User: My target is a DUF6894 domain-containing protein from Sphingomonas: MARYFFHLNQCGSVTADLEGLDLPDLSAGRETAITAARDVMCGELLNGALCLGCHIDIADAKGHVLLTVRFIDAVHVTGL

The starting binder is this nanobody: EVQLVESGGGLVQAGGSLRLSCVASGIIRGFFFRAWYRQPPGNERDWVATILAGVTNYADSVKGRFTVSRDNAKNTLYLQMNSLEPEDTATYYCWDNRQKIWGQGTLVTVSS

Folding the sequences together gives this model.
Amino acid sequence: MARYFFHLNQCGSVTADLEGLDLPDLSAGRETAITAARDVMCGELLNGALCLGCHIDIADAKGHVLLTVRFIDAVHVTGL
Amino acid sequence: EVQLVESGGGLVQAGGSLRLSCVASGIIRGFFFRAWYRQPPGNERDWVATILAGVTNYADSVKGRFTVSRDNAKNTLYLQMNSLEPEDTATYYCWDNRQKIWGQGTLVTVSS
């Protein structure tokens, strides 16, 4: 168990996670960030927008970014 | 503009249960981070619980008694409060970290 912090970056606008989540490992953190990215994208799509250049940074309690999950990596885009 | 509205507060006996609701109104956007906070009378606002991507985290004082859930179709966050104690008396607030907005609060009073 470790505490991970999930910071949403939308074209330079940062939504910081001050509370964090207790998760078993970074792999669980990655899956959480993928789900969170998809949640954000679903809401934006209902308003006719999609930003694939956004990302979520997974940080430790000291503020070190351990992993970055890009929105484009959370989905499979086809039909282009 | 998005607005958060809490409801479900009231007077309850110790040992009782209440369910609070937080409804987001306005243009629907996916939320990233939502939380419940509470402010006991004469004290500062304390964190209660968080939900992010279906993962929940709780303050030690409420763990095992309180449960957060969400209904995305209704854009609603719930706080189920069981085994209520007089020290749970507070105004409960919903917080959306992405929108940087608070609800107006709903008062919970637990009598002994």
């Amino acid at each position: 168990m470790a505490r991970y912090f999930f910071h949403l970056n939308q074209c330079g606008s940062v939504t910081a996670d001050l509370e964090g989540l207790d998760l078993p490992d970074l792999s669980a953190g990655r899956e959480t960030a993928i789900t969170a990215a998809r949640d954000v994208m679903c809401g934006e799509l209902l308003n006719g927008a999609l930003c694939l250049g956004c990302h979520i940074d997974i940080a430790d309690a000291k503020g070190h970014v351990l992993l970055t999950v890009r929105f484009i990596d959370a989905v499979h885009v086809t039909g282009l | 503009e998005v607005q958060l509205v809490e409801s479900g507060g009231g007077l309850v006996q110790a040992g009782g249960s209440l369910r609070l609701s937080c409804v987001a109104s306005g243009i629907i956007r996916g939320f990233f981070f939502r939380a419940w906070y509470r402010q006991p009378p004469g004290n500062e606002r304390d964190w209660v619980a968080t939900i992010l991507a279906g993962v929940t985290n709780y303050a030690d004082s409420v763990k095992g008694r309180f449960t957060v859930s969400r209904d995305n179709a209704k854009n609603t966050l719930y706080l189920q409060m069981n085994s209520l104690e007089p020290e749970d008396t507070a105004t409960y607030y919903c917080w959306d970290n992405r929108q940087k907005i608070w609800g107006q609060g709903t008062l919970v009073t637990v009598s002994s």

How does it sit?

Expert: All structures and outcomes here are computed predictions about the interface, not measurements. Numbering is sequential along each chain, not an antibody scheme.

In the binder's CDR1, F32 nestles against target F6, L8, T15, A36, V40 and I56. CDR2 covers target L21 and the helix bearing T32, T35 and A36, while CDR3 reaches target Q10, T15, A16 and E44. From the framework, Y37 and W47 meet target E19, and R70 pairs with target D39.

User: Binder N97 contacts target T15 and hydrogen-bonds to A16's backbone, while R98 bonds with target Q10 and E44. Would N97V with R98G bind more or less avidly?

Expert: Far less avidly, by prediction. No reliable pose emerges, so the cause is uncertain; branched valine or flexible glycine may disturb CDR3.

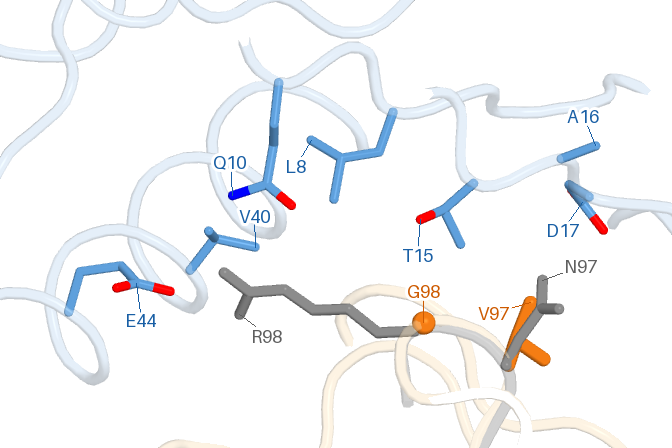
N97V and R98G laid onto the starting pose near target Q10, T15, A16 and E44, with old side chains gray, new ones orange and target residues blue. Throughout, dashed lines are the polar contacts of just the one model drawn; the description keeps to bonds found in a majority of the models.

User: Binder F32 and L52 both touch target F6, and L52 also meets target L21. Is F32I with L52M deleterious to binding?

Expert: Yes, severely, in the prediction. The binder cannot be placed with confidence. Hydrophobic packing may suffer, though this trial cannot separate the mutations.

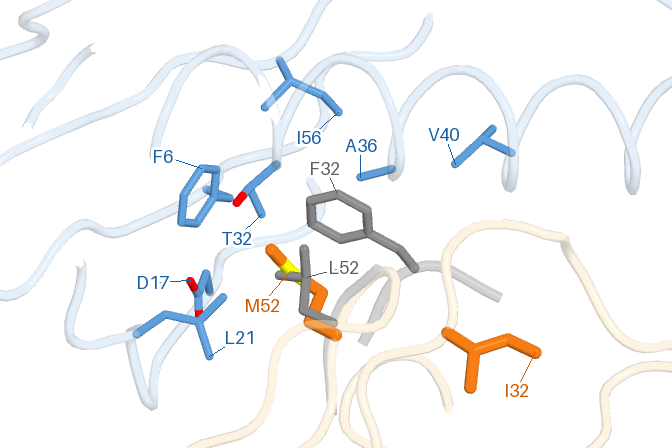
F32I and L52M near target F6, L21, V40 and I56.

User: Binder F31 only grazes target D39 and V40. Would F31Y make the binder better?

Expert: Probably not; it looks unchanged. Tyrosine grazes the same residues, its hydroxyl apparently finding no partner, so F31 stays.

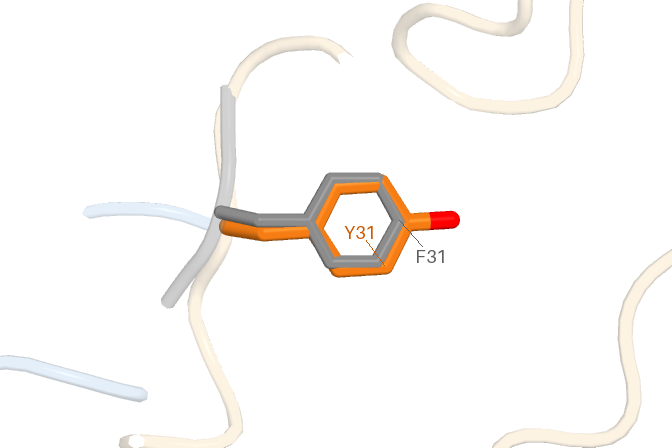
F31Y, with no target residue close enough to draw.

User: Binder T50 lightly brushes target E19 and L21. Would T50N tighten or loosen the grip?

Expert: Neither, the prediction suggests. Asparagine hydrogen-bonds to target G20's backbone, but that may merely repay the cost of shedding water. T50 stays.

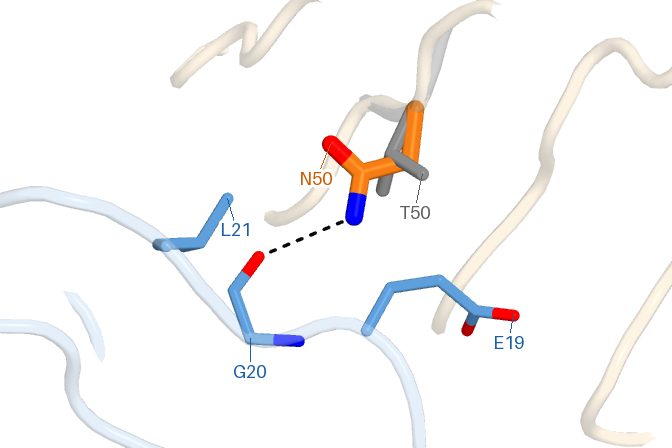
T50N beside target E19, G20 and L21.

User: Binder R29 skims target G43, E44 and N47. Does R29Y bind more or less avidly?

Expert: About equally, as modelled. Tyrosine only skims target G43 and N47, probably too little contact to matter, and is not kept.

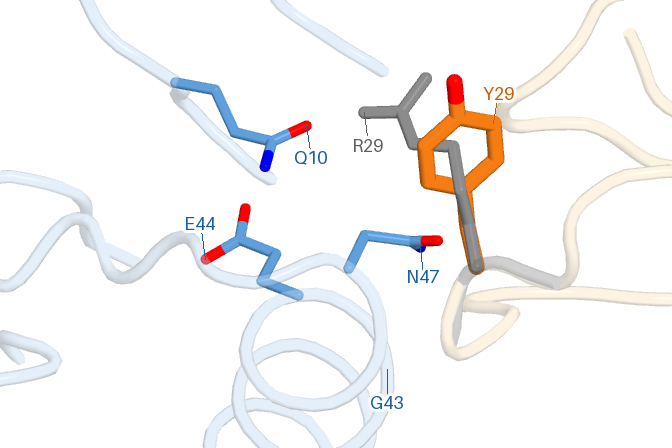
R29Y near target G43, E44 and N47.

User: Binder A53 rests on target T32, T35 and A36, F32 and L52 share target F6, and R98 pairs with target E44. Is combining F32Y, L52K, A53H and R98E deleterious?

Expert: Yes, it is predicted to be worse, with no dependable pose. Polar groups may suit the hydrophobic patch poorly, and glutamate could repel target E44, but no single mutation can be blamed.

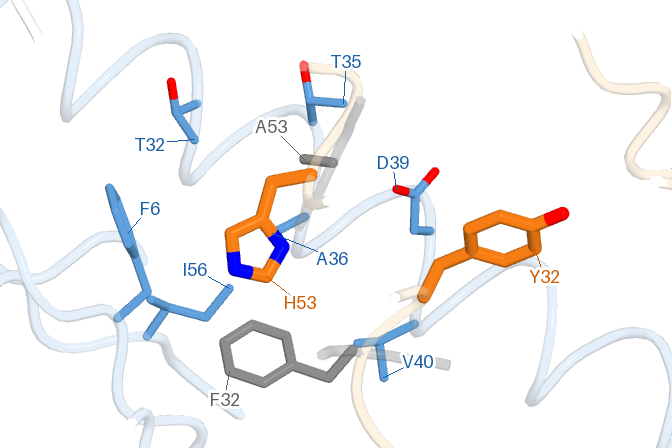
A53H and F32Y near target F6, T32, A36 and V40.

User: Binder F33 lies against target D17, A53 against the target helix, V55 against target L21 and N97 against target T15. Would F33Y, A53H, V55M and N97K together improve things?

Expert: Probably not; the design looks far worse, and its placement is uncertain. Every replacement is larger, so crowding is plausible.

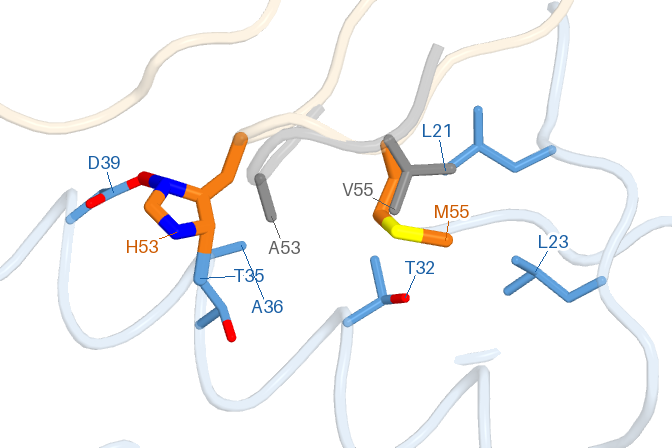
A53H and V55M near target L21, T32, T35 and A36.

User: Binder F32 sits among target F6, L8, V40 and I56. Would F32I alone tighten or loosen the grip?

Expert: Loosen it greatly, by prediction, leaving no trustworthy pose. Isoleucine is hydrophobic too, but probably cannot fill the space the flat ring occupies. This mutation could by itself explain the earlier loss with L52M.

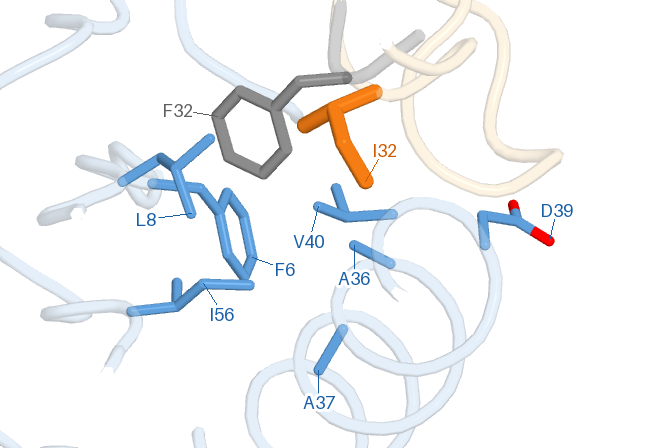
F32I laid onto the starting pose among target F6, L8, V40 and I56.

User: Binder L52 touches target F6 and L21, and N57 hydrogen-bonds to target G20's backbone. Is L52M with N57S more or less avid?

Expert: About equally avid in the model, so neither is kept. Methionine preserves leucine's contacts and adds target A36. Serine loses the hydrogen bond, and a backbone bond between binder I28 and target N47 also goes. Gains and losses may cancel.

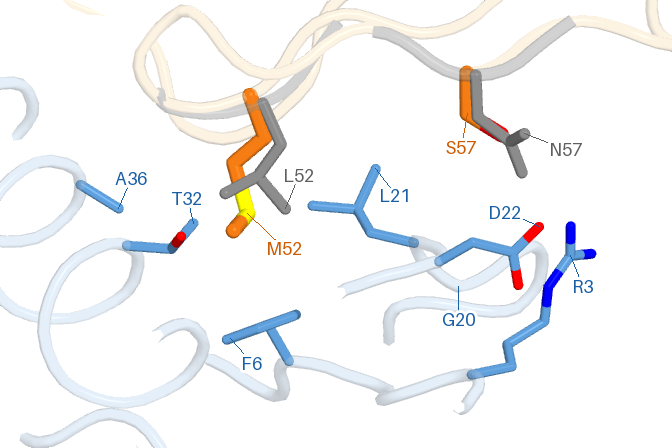
L52M and N57S near target F6, G20, L21 and A36.

User: Binder I28 has that bond to target N47, F32 and A53 share target A36, and K100 brushes target T15. Are I28L, F32I, A53M and K100R together deleterious?

Expert: Yes, the predicted loss is large, and no clear pose forms. F32I is damaging enough alone, so this says little about the others.

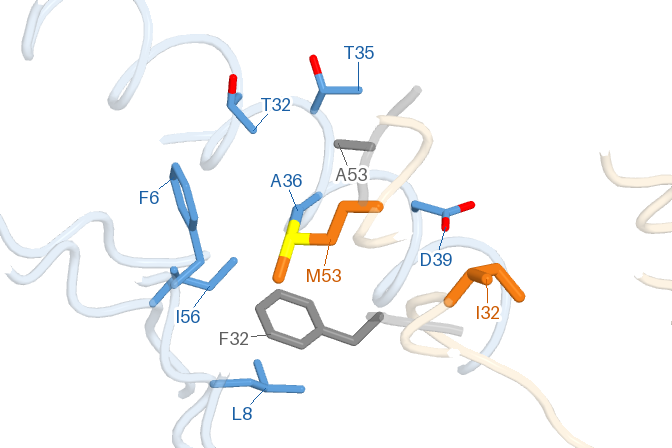
F32I and A53M near target F6, L8, T35 and A36.

User: Binder L52 spans target F6 and L21. Would L52V make a better binder?

Expert: Probably not; it looks far worse, with no convincing placement. Since methionine appears tolerated here, valine may be too short, or branch too near the backbone.

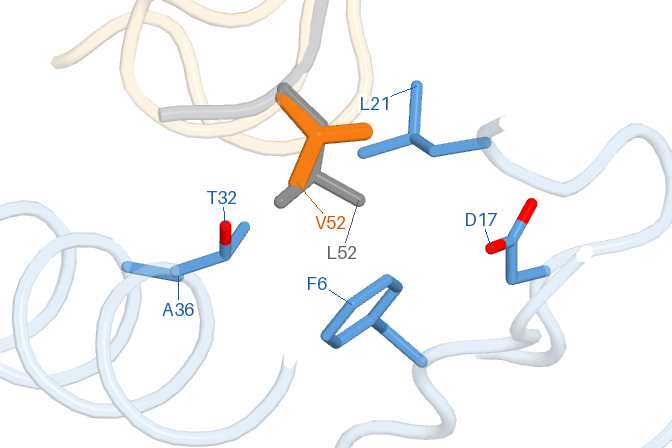
L52V near target F6, L21 and T32.

User: Binder R29 skims the target around N47, and V55 leans on target L21. Would R29Y with V55F tighten or loosen the grip?

Expert: Loosen it, the prediction says. Tyrosine settles against target N47, while phenylalanine trades target L21 for L23 and T32. R29Y alone is neutral, so the bulky ring at 55 is the likelier cause.

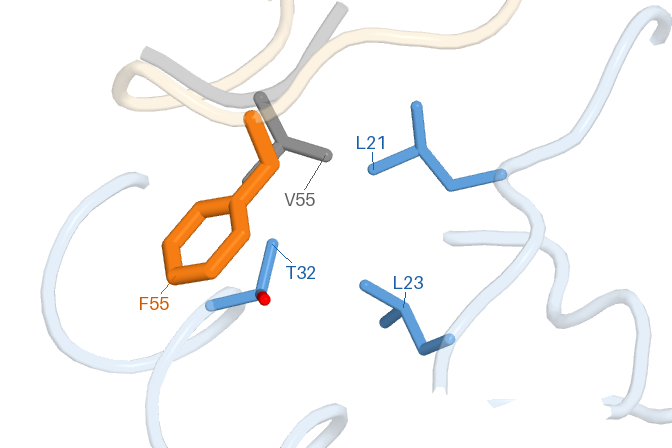
V55F near target L21, L23 and T32.

User: Binder F33 lies against target D17. Does F33K bind more or less avidly than the best design so far, still the starting one?

Expert: More avidly, by prediction, and it is carried forward. Lysine forms salt bridges with target D17 and E19, so a positive charge probably suits this acidic loop better than a ring. Elsewhere, binder R29 gains contact with target L46, while binder I28 and R70 lose their bonds to target N47 and D39.

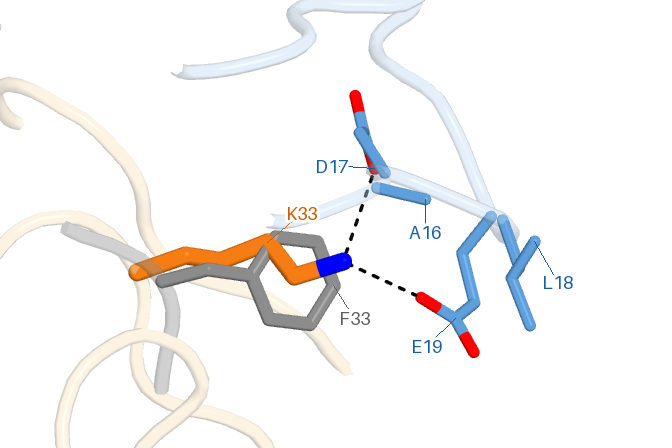
F33K beside target D17 and E19.

User: Binder F31 now grazes target D39, while N57 bonds to target G20's backbone and touches L21. Is adding F31Y and N57D deleterious?

Expert: No, it is predicted to be advantageous, and both join K33. Tyrosine remains peripheral. Aspartate forms a salt bridge with target R3, keeps touching L21 and hydrogen-bonds to D22's backbone, despite that residue's like charge. Binder K33, Y37 and T50 also gain packing against target D17, E19 and L21, respectively. With F31Y neutral in the starting design, N57D probably supplies the gain.

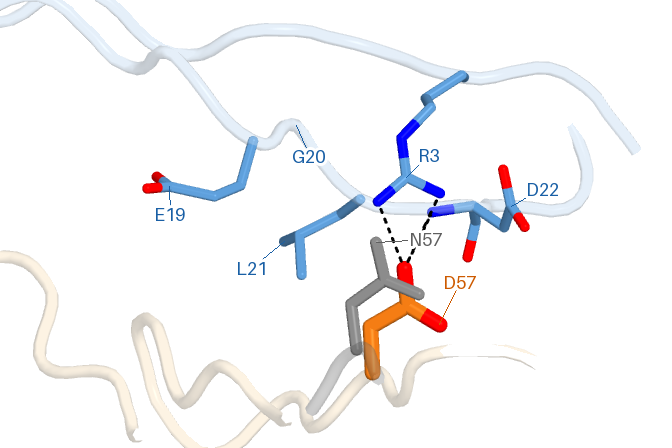
N57D near target R3, G20, L21 and D22.

User: Binder Y31 hardly reaches target D39 and V40. Would Y31L make the binder better?

Expert: Probably not; it looks level with the best design so far. Leucine makes the same faint contacts, suggesting this side chain contributes little. Y31 stays.

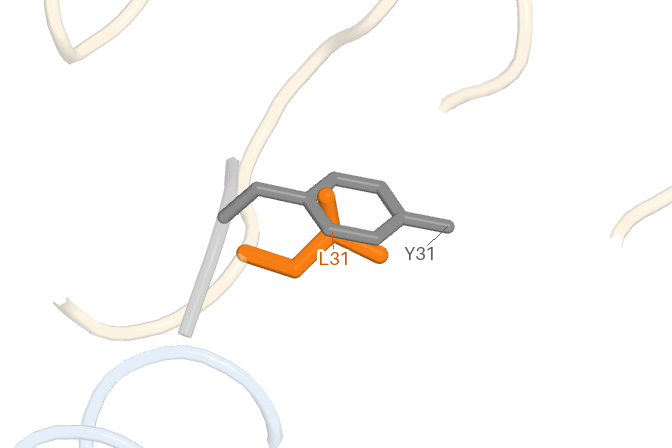
Y31L, with no target residue near enough to show.

User: In this design, binder I28 again has its backbone bond with target N47, and N97 bonds to target A16's backbone. Binder R98 engages target L8, Q10 and E44, while Q99 has no steady partner. Would I28T, N97A, R98L and Q99R tighten or loosen the grip?

Expert: Tighten it, as modelled, and all are kept. Threonine rests against target L46, alanine brushes target T15, leucine skims target L8, Q10 and V40, and arginine finds no lasting contact. The old residues' polar bonds vanish, as do binder K33's packing against target D17 and binder R70's salt bridge to target D39, which had returned. These contacts do not explain the gain, and no mutation can be singled out.

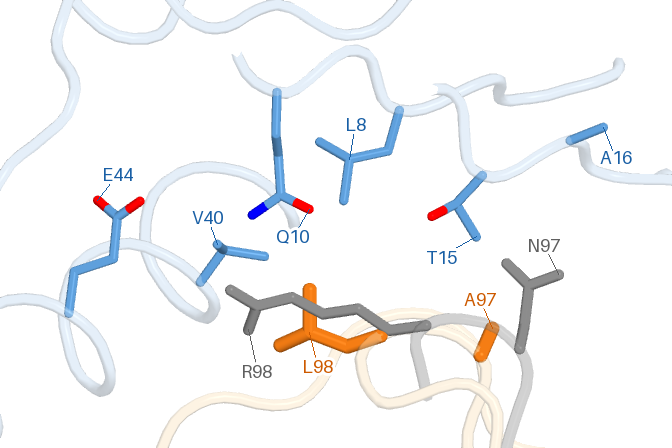
R98L and N97A near target L8, Q10, T15 and V40.

User: Which design is best overall?

Expert: The one carrying I28T, F31Y, F33K, N57D, N97A, R98L and Q99R, predicted to be far better than the start and to have a confident interface: EVQLVESGGGLVQAGGSLRLSCVASGITRGYFKRAWYRQPPGNERDWVATILAGVTDYADSVKGRFTVSRDNAKNTLYLQMNSLEPEDTATYYCWDALRKIWGQGTLVTVSS

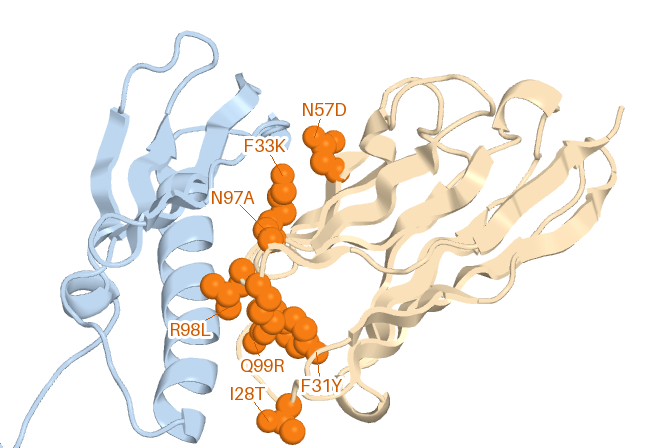
The whole final complex, target pale blue and binder pale orange, with side chains that differ from the start as orange spheres.

User: What does this target want from a binder?

Expert: The predictions favor a closely fitted hydrophobic center. That means phenylalanine at binder position 32 against target F6, L8, A36, V40 and I56, and leucine, or perhaps methionine, at 52 against target F6 and L21. Compact binder A53 and V55 fit the target helix and L21, although larger residues at 53 appear only alongside other mutations.

Around that center, they favor complementary charges: binder lysine at 33 for target D17 and E19, and probably aspartate at 57 for target R3. Binder Y37 and W47 also hold target E19, and binder T28 and R29 cover target L46. Binder position 31 is permissive, and CDR3's original polar bonds appear dispensable.

They disfavor isoleucine at binder position 32, valine at 52, probably a bulky ring at 55, and valine at 97 paired with glycine at 98.